# Mutating a nanobody against MLP-like protein 423

The target is MLP-like protein 423 from Cryptomeria japonica.

Target sequence: MAHTVSWEAELNVPANQIWKAFENCADIFPKLMPNHFKSIDVLEGDGISPGSVRLIKYGEGFQLATYKLEKIESLDEAKMTATHTVLNGQIMNKYKTYKLTLKVSPGATSATCIVKWIIEYEPAHEGEVAHPENAKETAVHTFKVLEEYLLSNPLPVA

Starting nanobody, numbered sequentially along the chain: EVQLVESGGGLVQPGGSLTLSCAASGSLDSFISMAWYRQAPGKKRELVAEIIFEYKKRYMDSVKGRFTISRDNAKNSVYLQMNSLRAEDTAVYYCAARDKDGPSPDPSHWGQGTLVTVSS

The predicted pose of the binder on its target:
């Protein structure tokens, strides 16, 4: 049976800035957070378009897993929304299916944004409860590191 | 306990072709990557080709354009197609696999090897 959880965070950067950072995550995340993201390798496609496959290797500071293989299922540039599924990784010891949707929208001002993040999952075994308890904290940490970086180092956007 | 068994080695003339096969005793989805290594007499074992899951392929410079790695999940097998063979390709070729759970860049499982001899 599928379950859904979601969270939101407001960041003090424009929506298009955070969205651009997400589109370039394979390059940006390992540089900014090497203790968390050792590398993000694009194995298929361009890394962001549907059908792309990314291999994430986690750093020594991340003890929940050593790797994750994910496939991009959809990308809507206009709505700044992207969805991927996990194909492989230690997380799949707990889950039969695990899908993440990330949505960025303008915040209260043009200088702020809201990042919404939705996990749809099925436990590995029927009747088992497998709440993704660490998912909120891990993502919020990532967003706050990105926020701090972008405030001082705006990305080029058209 | 995964076993890897190579086959397809033999004697071939320069410019010829040969296909190596590696049969795994279990699902290839158990591994981050499958690879072919080779070792010539008196030389260190070297990576020839690697396939990461079923997606990305890597090759040593001297074999790019001549060798192709592929995998068949239904047969739990990995192949190395070797074309335009040269005397320098003479070596024992080993199939190898790297486990999904290990952080090490080195393979955790090895086949026993198959000899390829390129000679006139």
């Amino acid at each position: 049976m599928a379950h859904t959880v979601s969270w939101e965070a407001e960041l003090n950067v424009p929506a298009n800035q955070i969205w651009k950072a997400f589109e370039n995550c394979a390059d940006i995340f390992p540089k900014l957070m090497p203790n968390h993201f050792k590398s993000i390798d694009v194995l298929e496609g361009d890394g962001i378009s549907p059908g792309s496959v990314r291999l994430i290797k986690y750093g020594e500071g991340f003890q929940l897993a050593t790797y994750k293989l994910e496939k991009i299922e959809s990308l809507d540039e206009a709505k700044m929304t992207a969805t991927h599924t996990v194909l492989n990784g230690q997380i799949m010891n707990k889950y039969k299916t695990y899908k993440l949707t990330l949505k960025v929208s303008p915040g209260a001002t043009s200088a702020t944004c809201i990042v919404k993040w939705i996990i749809e999952y099925e436990p590995a075994h029927e009747g088992e409860v497998a709440h993704p308890e660490n998912a909120k904290e891990t993502a919020v940490h990532t967003f706050k590191v990105l926020e701090e970086y972008l405030l001082s180092n705006p990305l080029p956007v058209a | 306990e995964v076993q890897l068994v190579e086959s397809g080695g033999g004697l071939v003339q320069p410019g010829g072709s040969l296909t190596l096969s590696c049969a795994a005793s279990g699902s290839l989805d158990s591994f981050i990557s499958m690879a072919w290594y080779r070792q010539a007499p008196g030389k260190k074992r070297e990576l020839v080709a690697e396939i990461i899951f079923e997606y990305k392929k890597r090759y040593m410079d001297s074999v790019k354009g001549r060798f192709t790695i592929s995998r068949d999940n239904a047969k739990n097998s990995v192949y190395l197609q070797m074309n335009s063979l040269r005397a320098e390709d003479t070596a024992v070729y080993y199939c190898a696999a790297r486990d999904k759970d290990g952080p090490s860049p080195d393979p955790s499982h090895w086949g026993q090897g198959t000899l390829v001899t390129v000679s006139s």

All structures and binding effects described here are computed rather than measured.

## P103Y

Pro103, in the binder's CDR3 loop, has no lasting contact with the target. What does a tyrosine do there?

Result: Predicted affinity is far higher, and this variant becomes the running best. Tyr103 lies against the target's Tyr58, Gly59, Glu60 and Thr66 and hydrogen-bonds to the backbone of Phe62 and Ala65. Its own backbone bonds to target Lys38, and that of binder Lys100 now bonds to Thr66. A ring tipped with a hydroxyl probably suits this target loop by supplying both packing surface and a polar partner.

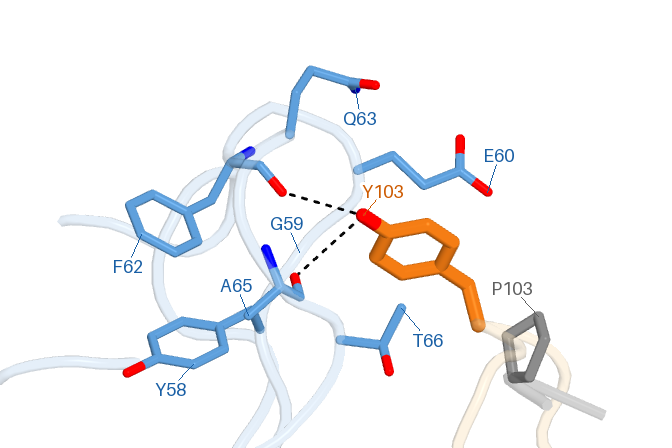
P103Y, with the old side chain gray, the new one orange, and target residues including Tyr58, Phe62 and Thr66 blue. Here and below, any dashes link polar atoms that lie close in one sampled model; the text counts only contacts that most of the models share.

## S33A and K100S

The binder's Ser33, in CDR1, makes no consistent contact. Its Lys100, in CDR3, rests on target Tyr67 and hydrogen-bonds to Asn88 and Thr66. How do two smaller residues fare?

Result: The pair ranks worse and is dropped. Ser100 keeps Thr66 and Tyr67 but loses Asn88, while Ala33 remains uninvolved. Hydrogen bonds from the binder's Asp101 to Gln90, and its Tyr103 to Lys38 and Phe62, also disappear. CDR3 may have loosened, though neither mutation can be blamed alone.

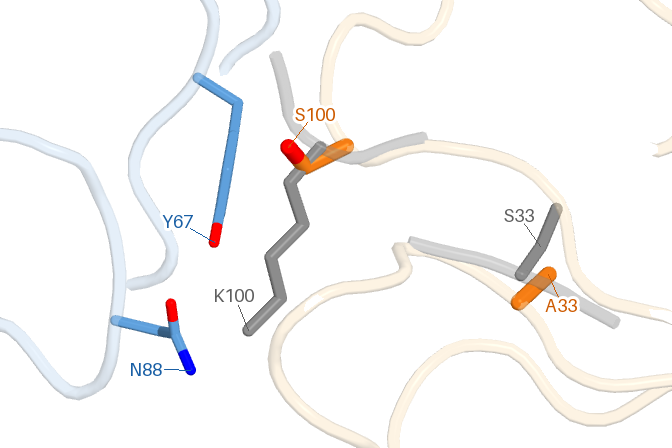
K100S and S33A, with target Tyr67 and Asn88.

## I32S

Ile32, in the binder's CDR1, leans against target Tyr67. What happens with a small, polar serine?

Result: Predicted binding is greatly reduced, so Ile32 stays. The variant cannot be placed reliably on the target. A plausible reason is that serine offers too little hydrophobic surface to cover the tyrosine ring.

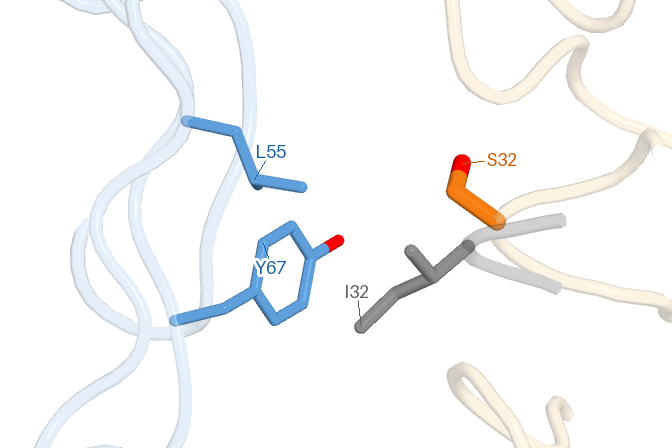
I32S, with target Leu55 and Tyr67.

## Y55I and P105D

The binder's Tyr55, in CDR2, contacts target Leu43 and Val53, while its Pro105, in CDR3, only grazes Lys38. What comes of changing both?

Result: This variant ranks far better, and both mutations join the running best. Ile55 keeps the Leu43 contact, and Asp105 forms salt bridges with target Lys38 and Lys57. The gain could reflect a neater hydrophobic fit, the charge pairing or release from proline's backbone constraint; this variant cannot separate them.

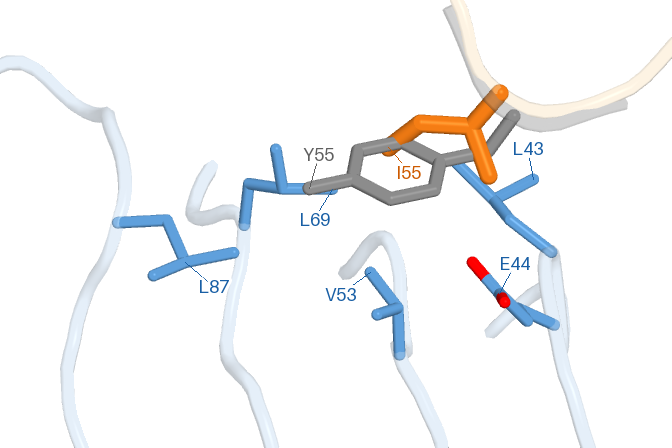
Y55I, with target residues including Leu43, Val53 and Leu69.

## K100A

In the running best, binder Lys100 lies along target Tyr67 and bonds to Thr66 through its backbone. What does trimming it to alanine do?

Result: Predicted affinity is much lower, and the lysine is kept. Ala100 retains both contacts, although binder Phe53 loses touch with target Leu55. The contacts do not fully explain so large a drop; perhaps the long side chain helps seat the binder.

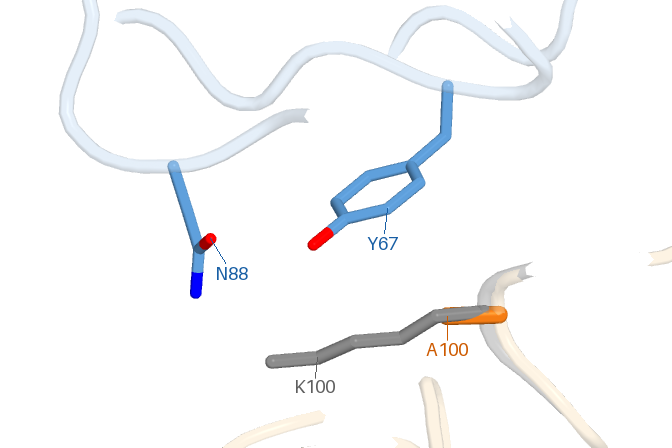
K100A, with target Tyr67 and Asn88.

## D101G

Asp101, in the binder's CDR3, hydrogen-bonds to Gln90 on a target helix. What if glycine takes its place?

Result: Predicted binding is essentially unchanged, and Asp101 stays. Gly101 only brushes Thr66 and Gln90, while binder Phe53 gains contact with target Asn88. The hydrogen bond may be worth little, or the new contact may offset its loss.

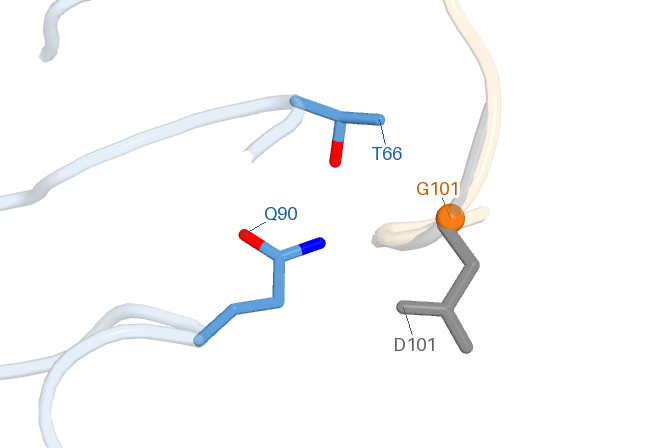
D101G, with target Thr66 and Gln90.

## D105S

Binder Asp105 pairs with the target's Lys38 and Lys57. How does an uncharged serine compare?

Result: The two rank about the same, so the running best keeps Asp105. Ser105 loses the salt bridges and scarcely reaches Lys38. Such bridges often add little when water competes for the charges. The earlier gain may therefore owe more to Y55I or to removing the proline.

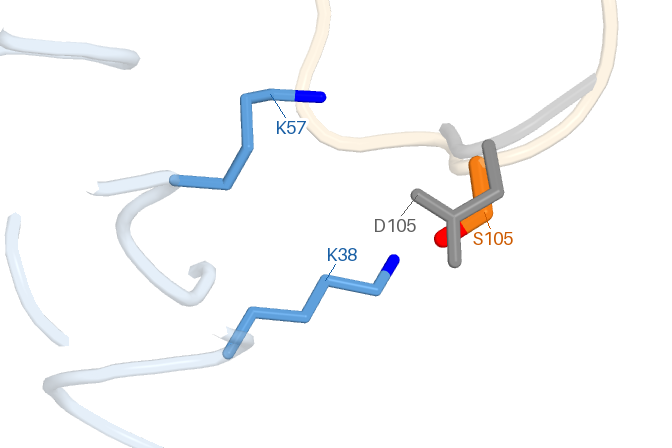
D105S, with target Lys38 and Lys57.

## F53I

Phe53, in the binder's CDR2, sits against Leu55, Tyr67 and Leu69 on the target's strands. How does isoleucine, another hydrophobic residue, do here?

Result: It ranks far worse, and Phe53 remains. No dependable model of the complex emerges. The broad, flat ring probably spans this patch in a way that a smaller, branched side chain cannot.

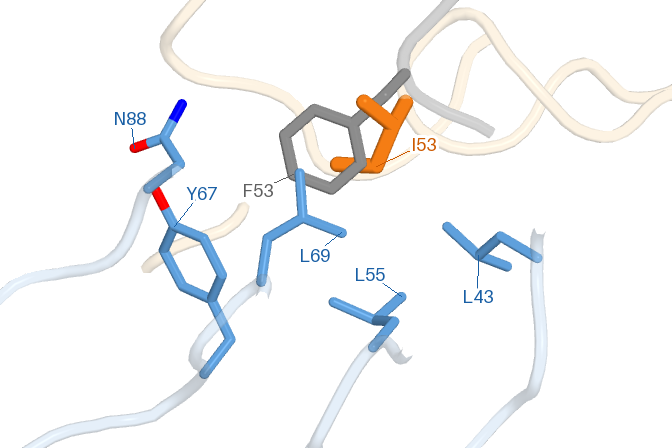
F53I, with target residues including Leu55, Tyr67 and Leu69.

## I55W

Binder Ile55 touches target Leu43. What is the effect of a much larger tryptophan?

Result: Predicted binding is sharply reduced, and the mutation is set aside. Trp55 reaches target Glu44 and Val53 as well as Leu43, so touching more residues is no guarantee of a better rank. Its bulk may keep the rest of CDR2 from settling into place.

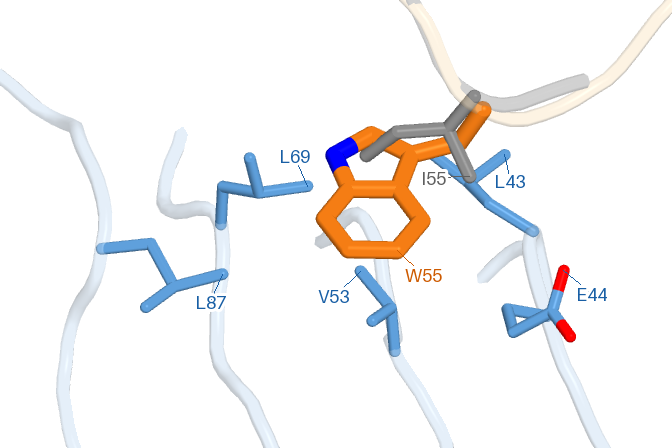
I55W, with target residues including Leu43, Glu44 and Val53.

## R98K

Arg98, in the binder's CDR3, sits near target Lys57, which is also positive. Does switching to lysine matter?

Result: Predicted affinity hardly moves, and Arg98 is retained. Lys98 puts the same charge near Lys57, so any repulsion presumably persists.

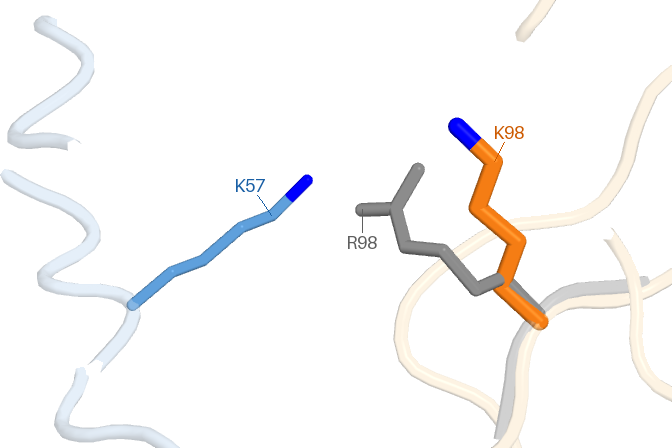
R98K, with target Lys57.

## F53G and D105I

The binder's Phe53 covers target Leu55, Tyr67 and Leu69, and its Asp105 bridges to Lys38 and Lys57. What happens when they become glycine and isoleucine?

Result: The variant ranks far worse, and neither mutation is kept. Its position on the target is uncertain. Losing the ring is the likelier cause, given how F53I and D105S fare, but isoleucine at 105 is not tested alone.

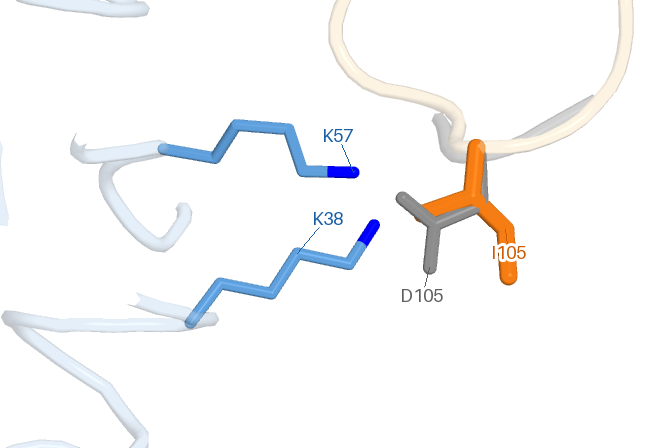
D105I, overlaid on the running best's pose, with target Lys38 and Lys57.

## R58K

Arg58, in the binder's CDR2, forms a salt bridge with target Asp41. How does lysine behave in its place?

Result: The ranking is about level, so Arg58 stays. Lys58 keeps the charge but makes no persistent contact, which suggests that this bridge contributes little.

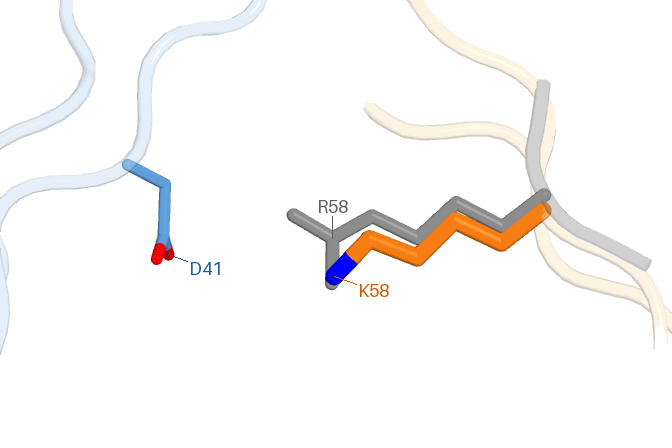
R58K, with target Asp41.

## I55D

Binder Ile55 rests against Leu43 on a target strand. What does a negatively charged aspartate do here?

Result: Predicted affinity is far lower, leaving Ile55 in place. The modelling finds no trustworthy bound arrangement. Aspartate would be costly to strip of water beside a leucine, and the target's nearby Glu44 may repel it.

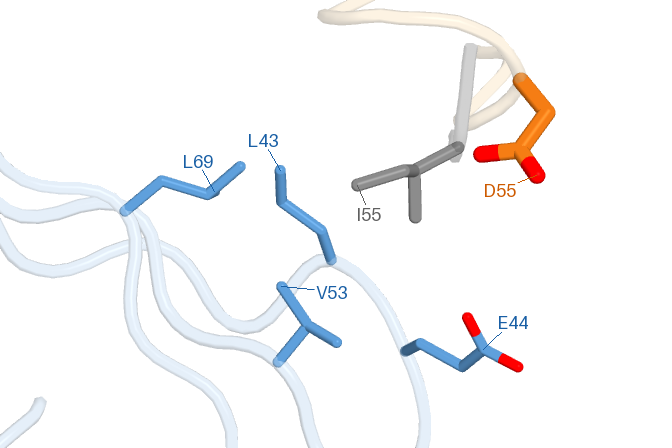
I55D, overlaid on the running best's pose, with target Leu43, Glu44, Val53 and Leu69.

## G102T

Gly102, in the binder's CDR3, makes only glancing contact with target Thr66. What changes with a threonine?

Result: Predicted binding is improved, and this variant becomes the running best. Thr102 still only skims Thr66, while binder Phe53 picks up target Asn88. That contact also appears with D101G and D105S, which bring no gain, so it is a weak explanation. Threonine may instead stiffen the loop beside Tyr103.

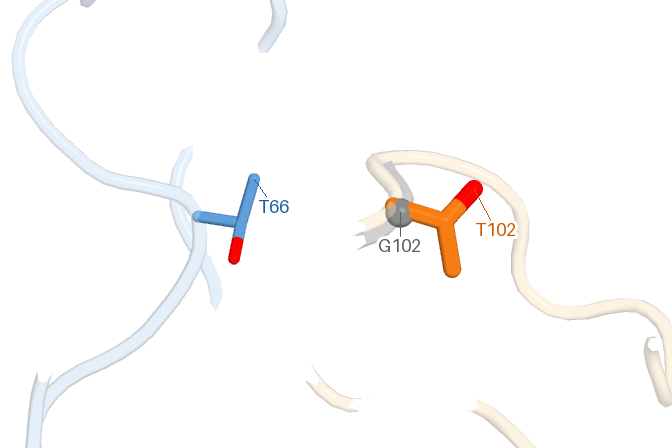
G102T, with target Thr66.

## I32F and Y103W

Binder Ile32 contacts target Tyr67. Binder Tyr103 nestles against the target's stretch from Tyr58 to Thr66, bonding to the backbone of Phe62 and Ala65. What does enlarging both do?

Result: The combination ranks much worse and is not carried forward. Phe32 meets target Lys57 instead of Tyr67. Trp103 keeps its bonds to Lys38 and Ala65, trades the Phe62 bond for one to Gly59, and touches Gln63 but no longer Tyr58. Either rearrangement, or both, could account for the drop.

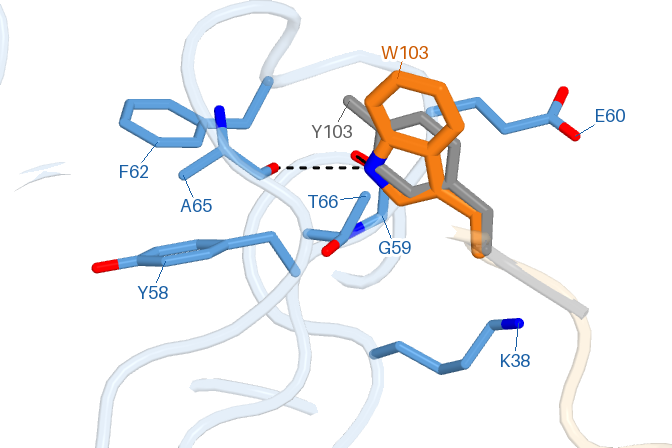
Y103W, with target residues including Tyr58, Gly59, Phe62 and Ala65.

## The final design: Y55I, G102T, P103Y and P105D

The best design overall carries these four mutations. It ranks far better than the start, and its interface is predicted with confidence.

Final sequence: EVQLVESGGGLVQPGGSLTLSCAASGSLDSFISMAWYRQAPGKKRELVAEIIFEIKKRYMDSVKGRFTISRDNAKNSVYLQMNSLRAEDTAVYYCAARDKDTYSDDPSHWGQGTLVTVSS

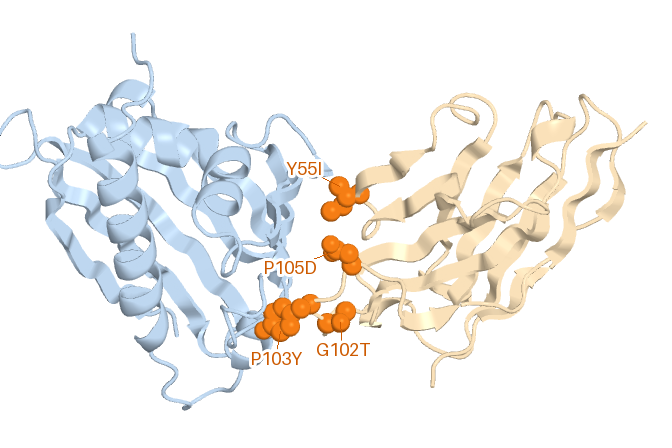
The final complex, with the target pale blue, the binder pale orange and the side chains that differ from the start as orange spheres.

## What this target wants from a binder

On the target's strands, the predictions favor hydrophobic side chains of the right size: binder Ile32 against Tyr67, an aromatic Phe53 across Leu55, Tyr67 and Leu69, and a compact Ile55 on Leu43.

At the neighboring target loop, they favor a tyrosine at binder position 103, combining ring packing with hydrogen bonds to the target's backbone. Nearby in CDR3, they prefer threonine to glycine at 102, and a long lysine at 100 that reaches target Tyr67 and Asn88.

The binder's Arg58, Arg98, Asp101 and Asp105 each tolerate the single substitution tried. The changes to avoid, by these predictions, are a small polar residue at 32, loss of the ring at 53, great bulk or negative charge at 55, a short side chain at 100, and enlarging 32 and 103 together.